# Nanobody replacements against a GCN5-related N-acetyltransferase

The target is a GCN5-related N-acetyltransferase from Methanofollis.

Target sequence: MATVIRPYRDDDFETVMAIERGEDGSDYQSAVFVRQAGVLFPQTFFVLEHEGTAAGFTVGGGVQGDGGRAWVLRLKVRADLRGRGFGRLLLSCLLDALHDRGVAEVLLSVSPQNLPAVRLYESSGFGVAVKEEGYFGEGEDRLLMRLPPG

Starting nanobody, numbered sequentially: QVQLQESGGGLVQAGGSLRLSCAASERTFSIPDVGWFRQAPGREREFLAQISWRRGYAYYAESVKDRTTISRDNAKNTVYLEMNNLNADDTGIYFCAALFKPRSNPRVFEMYWGQGTQVTVSS

All structures and binding outcomes here are computed, and none is measured.

## 1. Y59R, L99F and M111L

Binder Tyr59 contacts target Arg88, Leu120 and Ser123, binder Leu99 target Leu89 and Cys93, and binder Met111 target Thr3 and Leu89. With all three replaced, predicted affinity decreases sharply. No reliable complex emerges to show why.

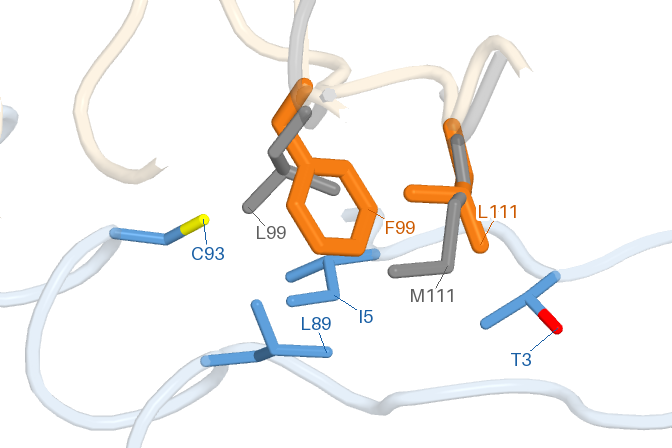
L99F and M111L (old side chains gray, new orange) beside target Thr3, Ile5, Leu89 and Cys93 (blue). Only one of the repeated predictions is pictured each time, with dashes for its possible hydrogen bonds; the discussion ignores those that don't recur across predictions.

## 2. P32K, Y59K and F109R

Alongside Tyr59, this trial replaces binder Pro32, which grazes target Ser92, and binder Phe109, which lies against target Ile5, Phe46, Cys93 and Asp96. The calculation strongly disfavors the set. The binder's placement is uncertain, though burying charge at position 109 may contribute.

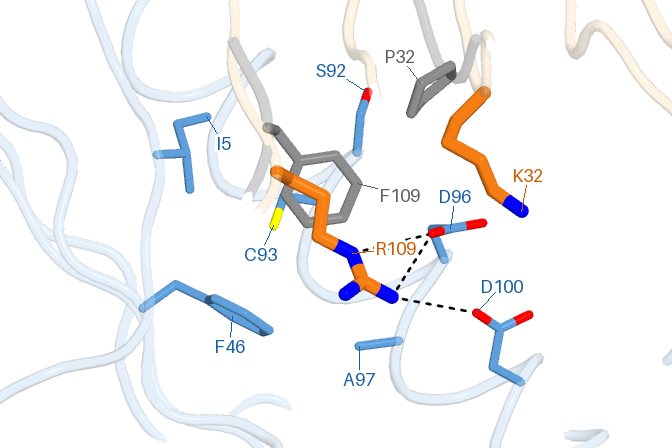
F109R and P32K near target Ile5, Phe46, Ser92, Cys93 and Asp96.

## 3. V34A, K101R and F109Y

In the binder, Val34 makes no steady contact, Phe109 fills its largely hydrophobic site, and Lys101 forms salt bridges with target Asp96 and Asp100. Predicted affinity increases, and this design becomes the parent sequence.

Arg101 keeps both bridges and packs against target Asp100. Tyr109 gives up packing with target Ile5 but adds a hydrogen bond to Asp96. Binder Pro32 settles against target Ser92 and Asp96, while framework contacts with target Met1 and Arg84 lapse. A closer fit to the acidic helix may explain the gain, but no replacement is isolated.

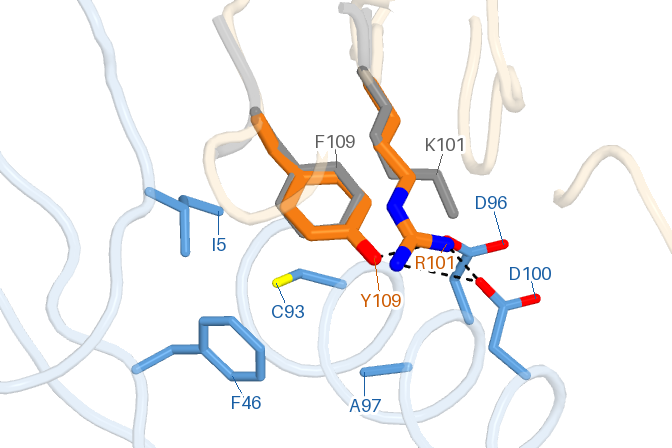
F109Y and K101R with target Ile5, Phe46, Cys93, Asp96 and Asp100.

## 4. R54E

Binder Arg54, in CDR2, forms a salt bridge with target Asp96 and both packs against and hydrogen-bonds to His99. Predicted affinity is essentially unchanged, and the parent sequence stays. Glu54 has no steady partner, but new framework contacts with target Met1, Arg84 and Gly85 may compensate.

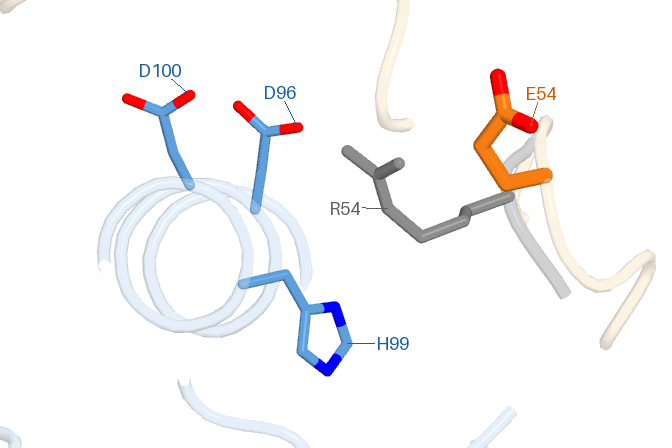
R54E beside target Asp96, His99 and Asp100.

## 5. Y109S

Binder Tyr109, in CDR3, rests on target Phe46, Cys93 and Asp96 and pairs its backbone with that of Ile5. The modelled interaction gets weaker. Serine retains only the backbone bond, probably being too small for the site, and binder Arg101 loses its bridge to target Asp96.

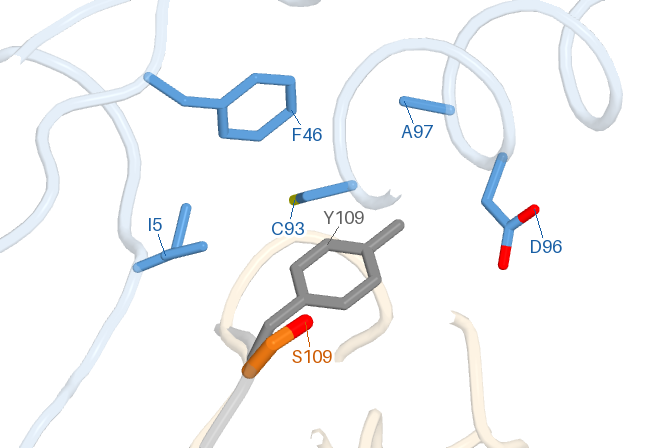
Y109S among target Ile5, Phe46, Cys93 and Asp96.

## 6. Y109N

Asparagine replaces the same tyrosine, a hydrogen-bond partner of target Asp96. A large decrease in predicted affinity follows. The same contacts disappear as with serine, suggesting that a short polar group cannot substitute for the ring, but leaving the larger penalty unexplained.

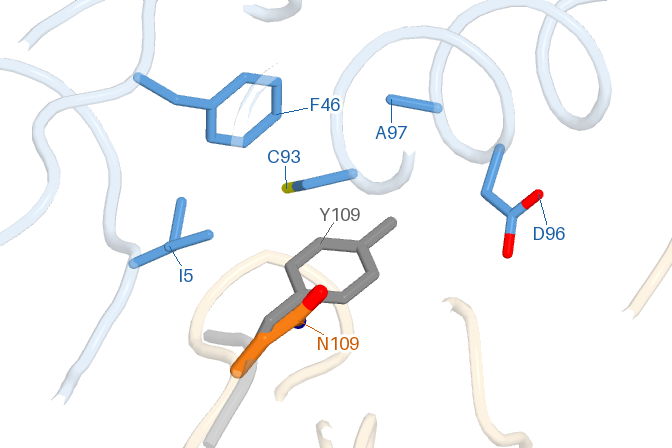
Y109N among target Ile5, Phe46, Cys93 and Asp96.

## 7. S30K, R101Y and R107M

Binder Ser30 hydrogen-bonds to target Asp96, binder Arg101 bridges target Asp96 and Asp100, and binder Arg107 engages target Pro7 and the Pro42 backbone. The modelled interaction gets much weaker.

Lys30 now bridges both aspartates, which Tyr101 hardly reaches. Met107 contacts target Pro7 and Gln43 without the hydrogen bond to Pro42. The relocated positive charge apparently cannot offset the combined losses.

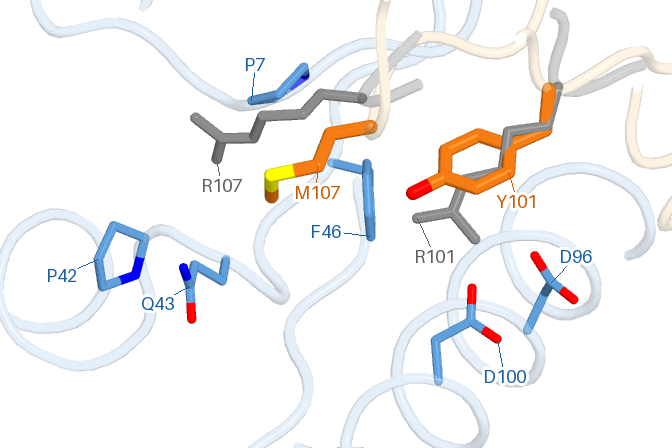
R107M and R101Y with target Pro7, Pro42, Gln43, Asp96 and Asp100.

## 8. Y109K

Lysine replaces the binder ring lying against target Phe46, Cys93 and Asp96. It is strongly disfavored by the calculation. No dependable binding geometry results, and a charge may be too costly to bury here despite the nearby aspartate.

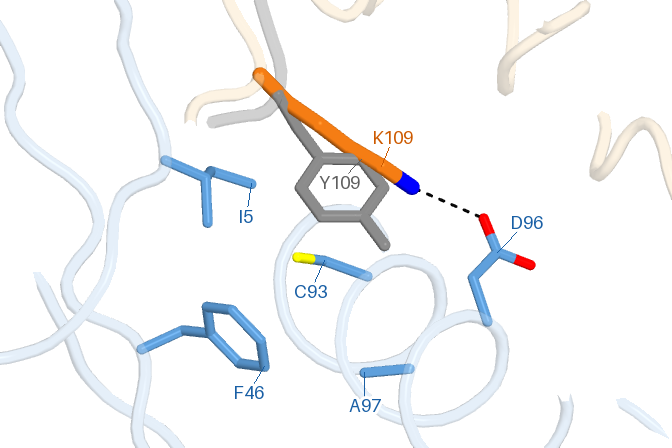
Y109K near target Ile5, Phe46, Cys93 and Asp96.

## 9. Y109L

Leucine puts a branched hydrophobic group in place of the same ring beside target Phe46. Predicted affinity decreases steeply. Leu109 keeps the backbone bond but packs only against target Cys93, and binder Leu99, Arg101 and Arg107 also lose contacts. The site seems to require aromatic shape beyond simple hydrophobicity.

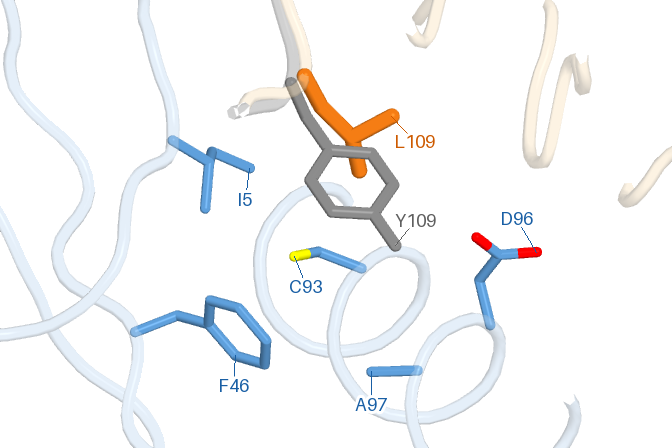
Y109L among target Ile5, Phe46, Cys93 and Asp96.

## 10. R54N

A neutral amide replaces binder Arg54, the partner of target Asp96 and His99. The calculation disfavors it. Asn54 only brushes those residues, but lost contacts alone cannot explain the result, since glutamate also loses them and is tolerated.

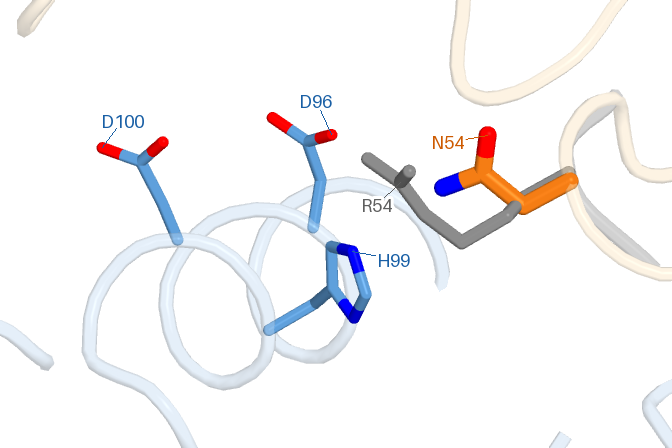
R54N beside target Asp96, His99 and Asp100.

## 11. Y59L, L99F and R107Y

In the parent sequence, Tyr59 touches target Ser123, Leu99 touches target Ile5 and Leu89, and Arg107 engages target Pro7 and Pro42. Together the replacements greatly weaken the modelled interaction.

Leu59 adds packing with target Arg88, and Phe99 with target Thr3, while Tyr107 merely skims the surface. Losing the Pro42 hydrogen bond may matter, although position 107 is not tested alone.

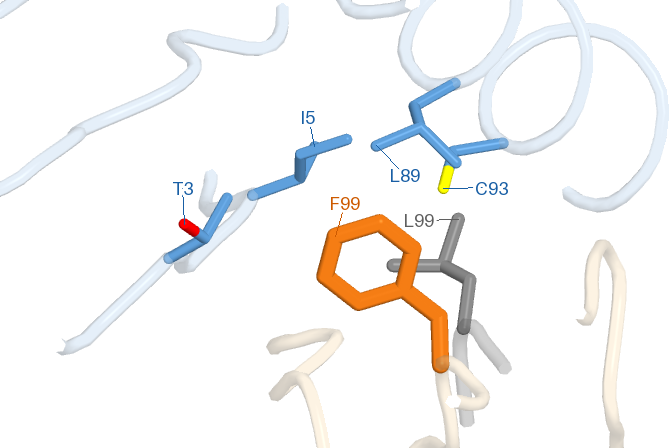
L99F with target Thr3, Ile5, Leu89 and Cys93.

## 12. P32V, Y57S and Y109K

Binder Pro32 rests on target Ser92 and Asp96, binder Tyr57 on target Ser124 and Gly125, and binder Tyr109 on the patch around target Phe46. Predicted affinity decreases greatly.

Val32 preserves proline's contacts, while Ser57 loses target Gly125. Lys109 forms a salt bridge with target Asp96 but leaves Phe46, again suggesting that charge is a poor substitute for the ring.

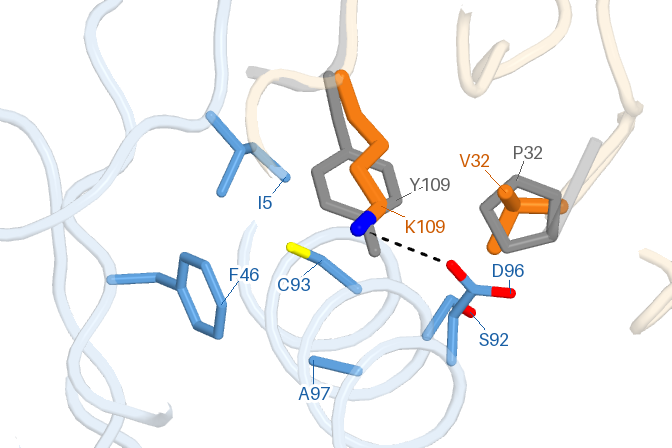
Y109K and P32V with target Phe46, Ser92, Cys93 and Asp96.

## 13. S30G, A58T and Y109F

Binder Ser30 and Tyr109 both hydrogen-bond to target Asp96, while binder Ala58 grazes target Ser123. This combination is disfavored by the calculation.

Thr58 remains marginal, Gly30 makes no steady contact, and Phe109 packs against target Ile5, Phe46 and Cys93. The missing bonds to Asp96 are a plausible cause, though their contributions cannot be separated.

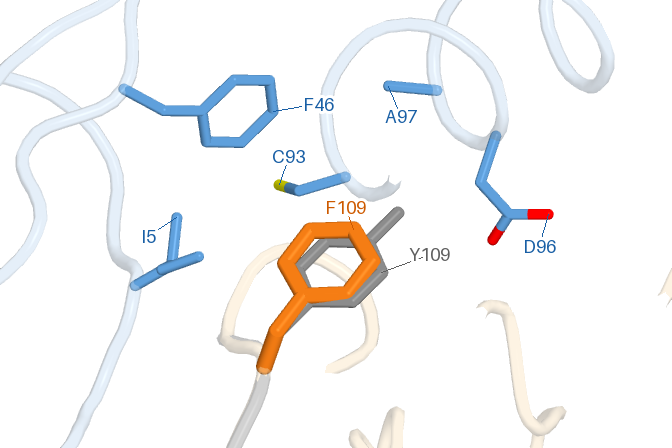
Y109F among target Ile5, Phe46, Cys93 and Asp96.

## 14. D33N

Binder Asp33, in CDR1, touches and hydrogen-bonds to target Ser92. The modelled interaction gets stronger, making this variant the parent sequence. Asn33 keeps the hydrogen bond and packs against target Leu89. A neutral amide is probably easier to bury beside leucine than a carboxylate.

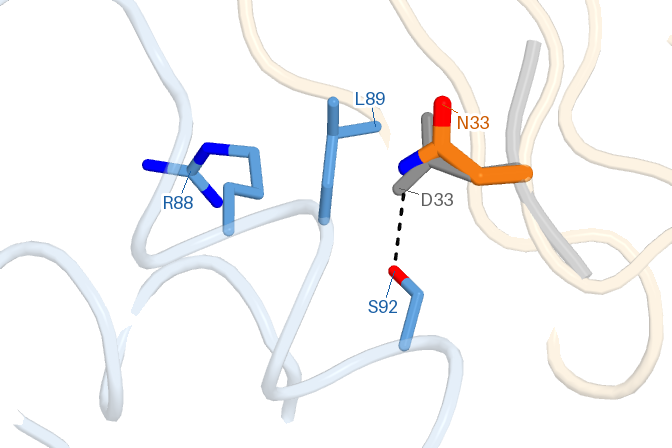
D33N beside target Arg88, Leu89 and Ser92.

## 15. P32T

Binder Pro32 sits against target Ser92 and Asp96. With threonine, predicted affinity decreases sharply. Thr32 gains a hydrogen bond to Asp96, but binder Ser30 and Arg101 lose their links to that residue, and binder Arg55 loses its bond to target Ala104. Proline may hold CDR1 in a shape that supports this network.

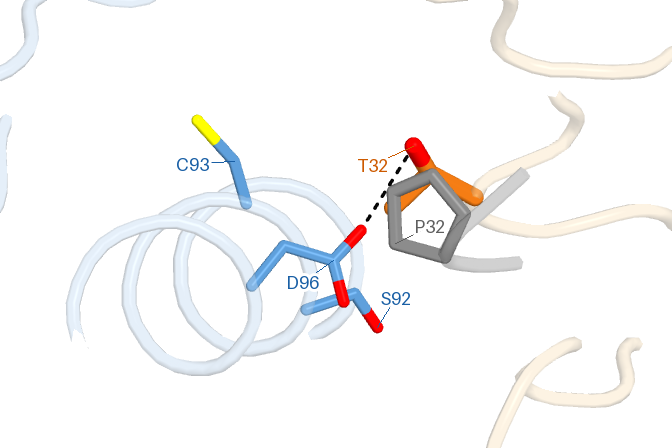
P32T beside target Ser92, Cys93 and Asp96.

## Final design and target preferences

The best design, from trial 14, carries D33N, V34A, K101R and F109Y, and its predicted affinity is far above that of the start.

Final sequence: QVQLQESGGGLVQAGGSLRLSCAASERTFSIPNAGWFRQAPGREREFLAQISWRRGYAYYAESVKDRTTISRDNAKNTVYLEMNNLNADDTGIYFCAALFRPRSNPRVYEMYWGQGTQVTVSS

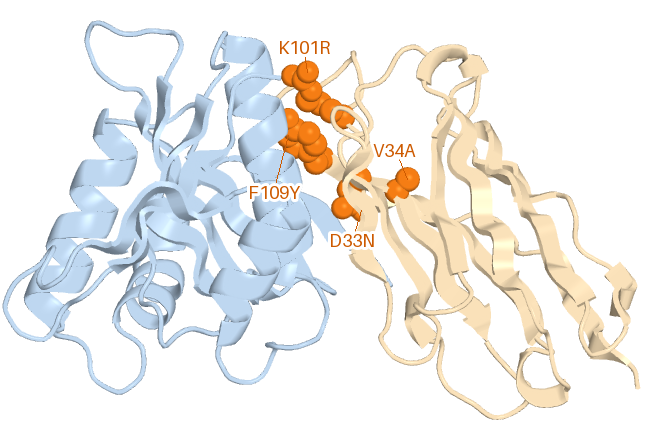
The final complex, with the target pale blue, the binder pale orange and the replaced side chains as orange spheres.

The predictions favor a binder that grips the target helix from Leu89 to Asp100 while CDR3 pairs with the backbone of target Thr3 and Ile5. Binder position 109 does best with tyrosine, which combines ring packing against target Phe46 and Cys93 with a hydrogen bond to Asp96. The favored binder also has Arg101 facing target Asp96 and Asp100, a neutral amide at position 33 and proline at 32. Support for keeping binder Ser30, Tyr57, Tyr59, Leu99, Arg107 and Met111 comes only from combined replacements, and the evidence for Arg54 is mixed.

The calculations disfavor small, aliphatic or positively charged side chains at position 109, and new contacts made at the expense of the network around target Asp96.